# Editing an antibody Fv against a bacterial TGS domain

The surface this antibody covers on its target, a bacterial TGS domain-containing protein, takes in the C-terminal strand and tail, neighboring strands and a short helical stretch. All structures here are computed, and every verdict on binding rests on a predicted interface rather than a measurement.

Target: MTGTGPRYSTGLGLGEGALPRFVRAAHHLLGLRTFFTTGEKESRAWTFRAGSSAPECAGRIHTDFQRGFIRAETIRWDVLLDEGSWVRARESGLVRSEGKDYRPEDGDVMEFLFNV

Starting Fv: VH: EVQLVESGGGLVQPGGSLRLSCAASGFTFSDYVMHWVRQAPGKGLEWVASINPGNGDTSYADSVKGRFTISADTSKNTAYLQMNSLRAEDTAVYYCARQTYGSITRPYYGLDYWGQGTLVTVSS VL: DIQMTQSPSSLSASVGDRVTITCRASQSIYDWLAWYQQKPGKAPKLLIYSASTLQSGVPSRFSGSRSGTDFTLTISSLQPEDFATYYCQQRYSDPWTFGQGTKVEIK

In silico complex, binder last:
């Protein structure tokens, strides 16, 4: 009754603690990690290979974002949830500005800034 | 405050050359794509060229390819439009304009700041 | 190249009127459309981007919408300062083409 993928919780009703840990363990064995993008209208999860640069991670979304990469505003997912919004996180000084050499970590929430 | 100031316009004969400058201030120049947009007297807006100073990418309207060259000097926060082989139909007010950078959730942008324009007249 | 066809070319309206200007793209451009206002002797001013998002400082009487390849700029209650020429511009792909413009005149 398992194996329905990362977007499905089991019948346990648990948040990100139980089911995501199993999926993350499989990802770690394969050298894969997850970053998130979020905005006023939607949030999405993106799989990337461990050790990828921030521009390479932006390129997972679209190649133009890699080519036009400026910087990535970055915060841990749990810190963002505690703050409740990007605006509050920025006002609290908790959002990091990361450049081209940054290597995203599992659970980073990122807003990629680009110009094309 | 964001400011864009064009200069270098004037009267020139057909076949002549002119170099326009767009001096920028109040923002991180290399983060923004810069555009030239022109408007012939009594006519609408026509996009001319763009440059990304951060990566050097350029783009041109077909009407100016091979004759105009856009460039940028990040040490001077200035974009340039070198106009060669000028024709009467190049007569216009030339605006420089800034394109805001985007994000994944808001990739759609317009030109949020414009200079006052500089007039180029190509006439015998 | 993507052609942007505005209509009408000009219109006359009274203060307080609802004004609607349309812009049609020759192909799908999704929401990648901006609206500009230009007063005589002045540079254009960005009103709306992403088809419907108001630029900061733009009065709420301005709104934009999309239905397929048809885009609409609406002024809900025309004010004296709103007579100007309005341009759309597609932001989907270069060349970044403008519509021909719509001149709004006060009766």

H: and L: mark the antibody's heavy and light chains, and unprefixed residues belong to the target. Numbering is sequential along each chain, not Kabat. The baseline is the best design so far.

## Step 1

Changing H:tyrosine 32 to tryptophan, H:asparagine 52 to isoleucine, H:glycine 102 to asparagine and H:serine 103 to glutamate loosens modeled binding. In the baseline, H:Tyr32 grazes Asn115, H:Asn52 hydrogen-bonds to that residue's backbone, H:Gly102 pairs backbones with Phe114, and H:Ser103 hydrogen-bonds to Glu111. The variant has no reliable pose. Placing glutamate beside Glu111 could cause repulsion, but any of the edits may be responsible.

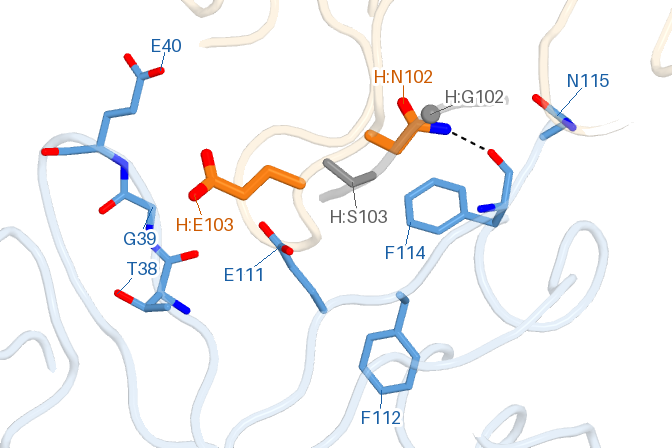
H:Ser103 to glutamate and H:Gly102 to asparagine near Glu111 and Phe114, with old side chains gray, new ones orange and target residues blue. These views use one predicted model apiece and draw its polar contacts as dashes; the description keeps to bonds found in a majority of the models.

## Step 2

Taking H:valine 33 to arginine and H:glutamine 99 to aspartate lowers predicted affinity. H:Val33 in CDR-H1 rests against Asn115, while H:Gln99 in CDR-H3 hydrogen-bonds to Asn115 and the Val116 backbone. No dependable pose emerges. Arginine may crowd the tail, and aspartate may be too short to replace glutamine.

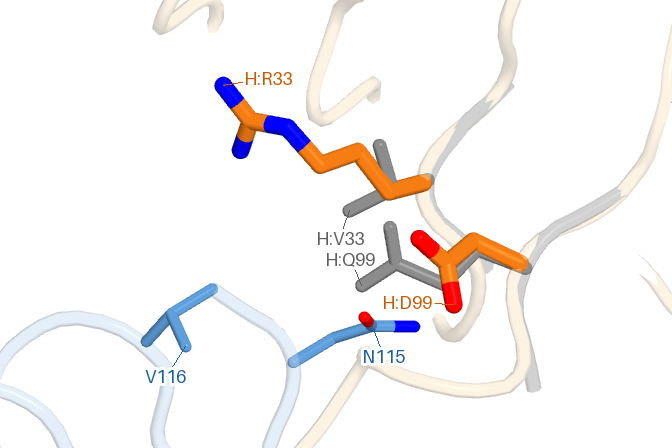
H:Val33 to arginine and H:Gln99 to aspartate beside Asn115 and Val116, overlaid on the baseline pose.

## Step 3

Given H:tyrosine 32 to alanine, H:valine 33 to asparagine, H:aspartate 57 to asparagine and H:serine 103 to glycine, the variant is expected to fall short of the baseline. These edits remove the charge that pairs with Arg67 and the hydroxyl that bonds to Glu111, and alter side chains beside Asn115. With the pose uncertain, the costs cannot be separated.

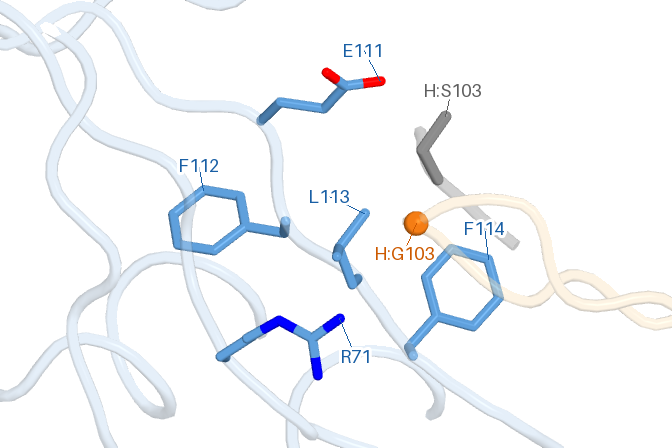
H:Ser103 to glycine near Glu111 and Leu113, overlaid on the baseline pose.

## Step 4

Here H:asparagine 52 to glutamate lowers predicted binding. This CDR-H2 amide hydrogen-bonds to the Asn115 backbone, and the variant cannot be placed confidently. Neither glutamate nor the isoleucine of step 1 can donate a side-chain hydrogen bond, which may be what the position needs.

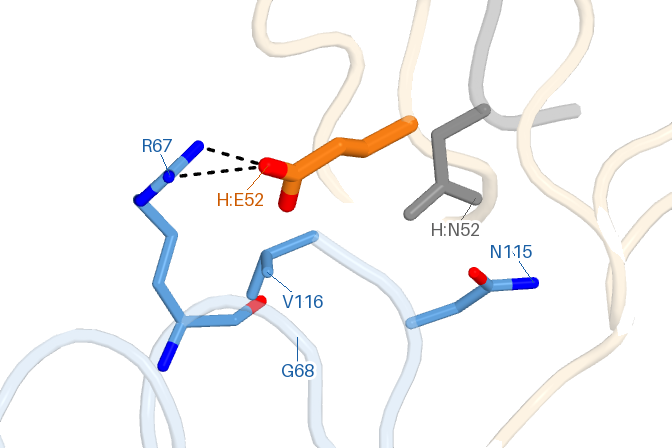
H:Asn52 to glutamate with Arg67, Asn115 and Val116.

## Step 5

Changing H:proline 107 to asparagine, H:tyrosine 109 to phenylalanine, L:tyrosine 30 to glutamine and L:threonine 53 to serine tightens modeled binding. None of the old residues holds a steady target contact. In CDR-H3, H:Asn107 now hydrogen-bonds to Thr4, and H:Phe109 packs against Phe114 and Asn115, plausibly fitting better without a hydroxyl. L:Gln30 brushes Pro6, while L:Ser53 stays clear. All four edits enter the baseline, with no individual credit assignable.

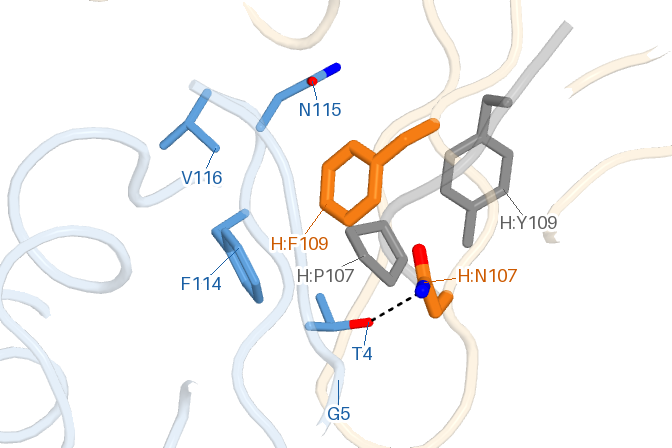
H:Tyr109 to phenylalanine and H:Pro107 to asparagine with Thr4, Phe114 and Asn115.

## Step 6

Trimming L:tyrosine 92 to alanine keeps predicted affinity near the baseline. The CDR-L3 ring only skims Thr2, so losing that contact apparently costs little. Tyrosine stays.

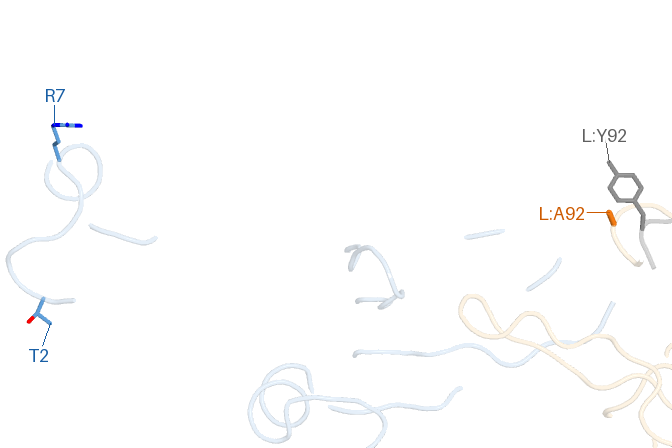
L:Tyr92 to alanine near Thr2 and Arg7.

## Step 7

Given H:aspartate 31 to valine and H:aspartate 57 to asparagine, the variant is expected to bind far worse than the baseline. H:Asp31 in CDR-H1 lies against Ile70 and forms a salt bridge with Arg71, while H:Asp57 in CDR-H2 pairs with Arg67. Neutralizing both leaves no trustworthy pose, suggesting that at least one of these acids matters.

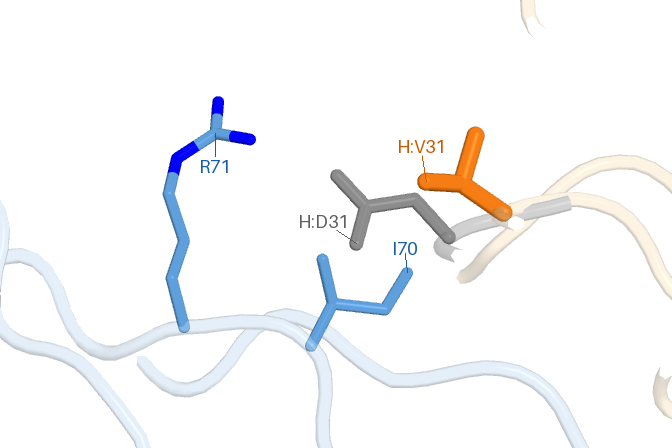
H:Asp31 to valine beside Ile70 and Arg71.

## Step 8

Here H:threonine 100 to serine and H:asparagine 107 to proline keep predicted binding about steady. Serine grazes Asn115 as threonine does, while proline gives up the Thr4 contact. That contact therefore seems a minor part of the gain in step 5. Neither edit is kept.

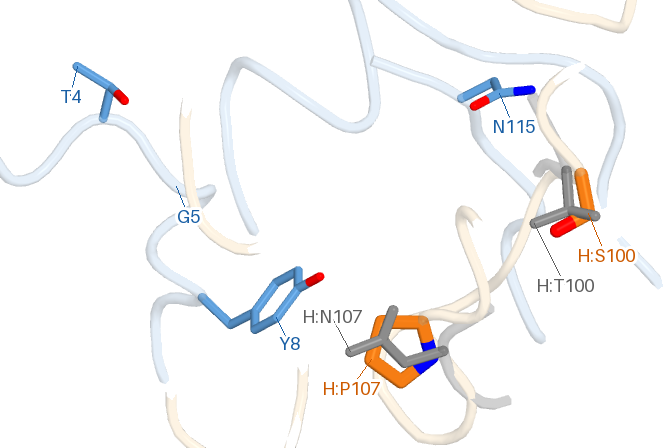
H:Thr100 to serine and H:Asn107 to proline with Thr4 and Asn115.

## Step 9

Changing H:asparagine 55 to aspartate, H:glutamine 99 to histidine, H:threonine 105 to glycine and L:arginine 91 to lysine greatly loosens modeled binding. The original residues hydrogen-bond to the Arg67 backbone, the Asn115–Val116 tail, Glu111 and Thr2, respectively. The variant has no convincing pose, and so broad a disturbance cannot be traced to one edit.

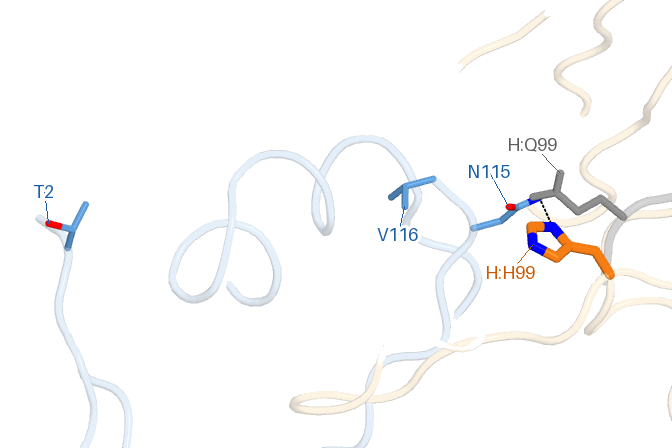
H:Gln99 to histidine with Asn115, Val116 and Thr2.

## Step 10

Swapping H:threonine 105 to serine leaves predicted affinity about level. Both hydrogen-bond to Glu111, so the methyl group appears dispensable. The baseline keeps threonine.

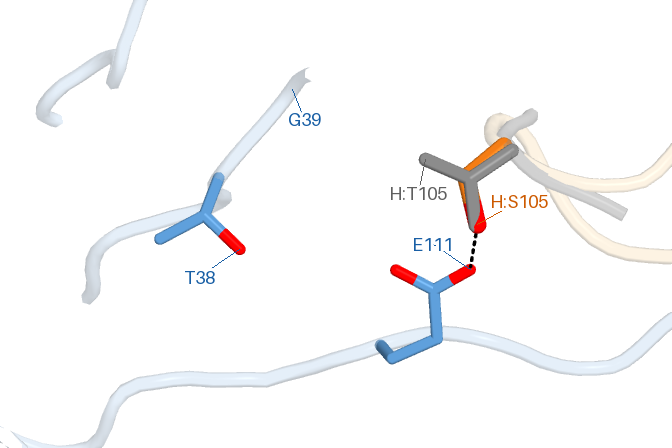
H:Thr105 to serine near Gly39 and Glu111.

## Step 11

Given H:phenylalanine 109 to tyrosine and L:tyrosine 92 to isoleucine, the variant is expected to trail the baseline. H:Phe109 sits against Phe114 and Asn115, whereas L:Tyr92 hardly reaches Thr2. The new pose is unresolved. Since position 92 tolerates alanine, the restored hydroxyl at 109 is the likelier cause, though isoleucine could contribute.

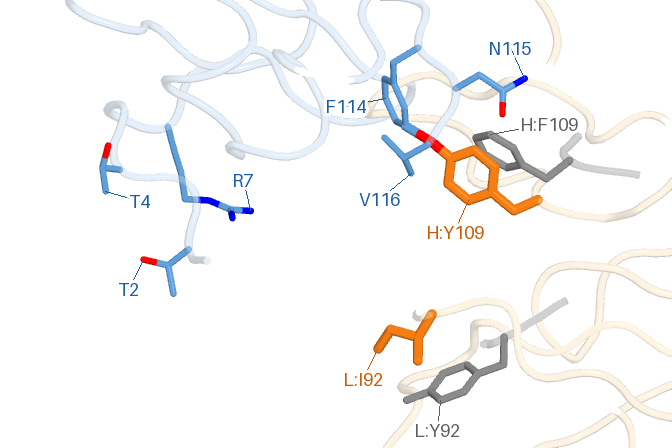
H:Phe109 to tyrosine and L:Tyr92 to isoleucine with Thr2, Phe114 and Asn115.

## Step 12

Here H:asparagine 55 to glutamate sharply lowers predicted binding. The CDR-H2 asparagine hydrogen-bonds to the Arg67 backbone, and no reliable pose survives its replacement. An acid near arginine sounds attractive, but if the partner is a backbone carbonyl, it needs a donor. The aspartate in step 9 would have the same problem.

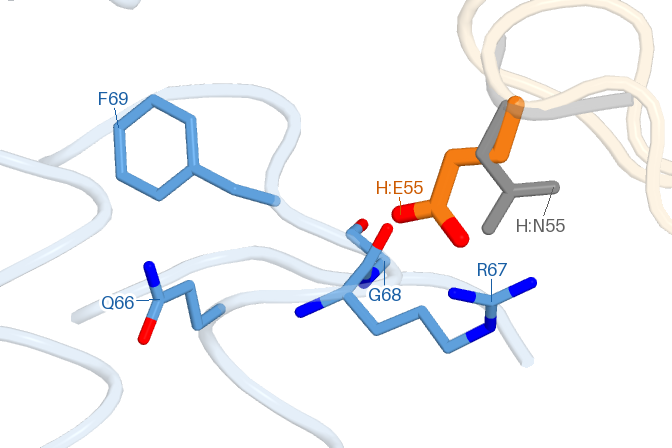
H:Asn55 to glutamate near Gln66, Arg67 and Gly68, overlaid on the baseline pose.

## Step 13

Changing H:glycine 110 to tryptophan tightens modeled binding. Neither residue makes steady contact with the target, yet L:Gln30 and L:Tyr92 now pack against Pro6. The large ring may reposition CDR-H3 or the light chain, though the contacts do not establish how. The edit joins the baseline.

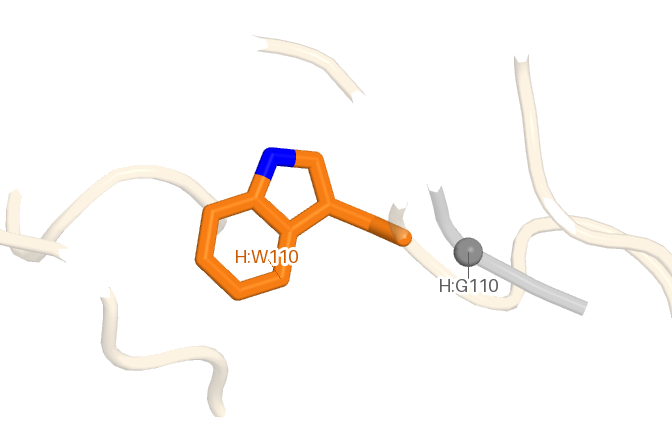
H:Gly110 to tryptophan, with no target residue near enough to draw.

## Step 14

Taking H:isoleucine 104 to leucine and H:tyrosine 108 to glycine greatly raises predicted affinity. Isoleucine touches Thr10 and Phe65. Leucine keeps these, adds Thr37 and Ile61, and makes a backbone hydrogen bond with Gly3. H:Tyr108 has no steady contact, and glycine just brushes Thr4.

Nearby, H:Arg106 gains a salt bridge with Glu111 and packing against Leu113, and H:Phe109 reaches Thr4, while L:Tyr92 loses Pro6. Leucine's branching may suit this largely nonpolar patch, and glycine may let CDR-H3 settle, but their effects cannot be separated. Both are kept.

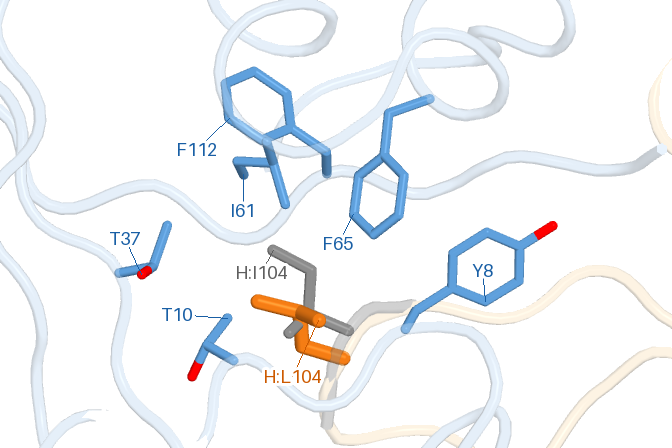
H:Ile104 to leucine among Thr10, Thr37, Ile61 and Phe65.

## What the predictions favor

The best design combines the edits from steps 5, 13 and 14. Its interface is confidently modeled, and it is predicted to bind far better than the start.

Final Fv: VH: EVQLVESGGGLVQPGGSLRLSCAASGFTFSDYVMHWVRQAPGKGLEWVASINPGNGDTSYADSVKGRFTISADTSKNTAYLQMNSLRAEDTAVYYCARQTYGSLTRNGFWLDYWGQGTLVTVSS VL: DIQMTQSPSSLSASVGDRVTITCRASQSIQDWLAWYQQKPGKAPKLLIYSASSLQSGVPSRFSGSRSGTDFTLTISSLQPEDFATYYCQQRYSDPWTFGQGTKVEIK

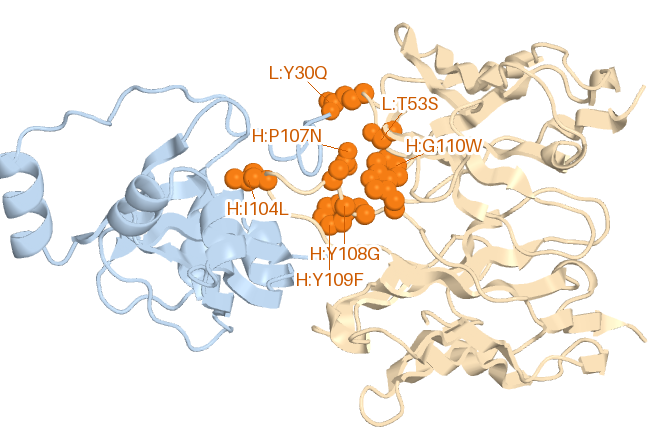
The final complex, with the target pale blue, the binder pale orange and changed side chains as orange spheres.

The predictions favor a binder that holds the Phe114–Val116 tail with amides at H:52 and H:99, compact residues at H:33 and H:102, and phenylalanine at H:109. Acids at H:31 and H:57 complement Arg71 and Arg67, while the Arg67 backbone suits asparagine at H:55. H:Tyr101 covers Ile70 and Leu113.

Glu111 is met by small hydroxyl side chains at H:103 and H:105 and by H:Arg106, which also pairs with Glu73 despite lying near the like-charged Arg90. The Ile61–Phe65 patch suits leucine at H:104, alongside glycine at H:108. The target's N-terminal loop lies against CDR-H3 and L:Trp32, and tryptophan at H:110 appears to help indirectly.

The models argue against glutamate at H:52 or H:55 and against neutralizing both aspartates. Crowding the tail or facing Glu111 with an acid also looks risky, though those edits appear only in combinations.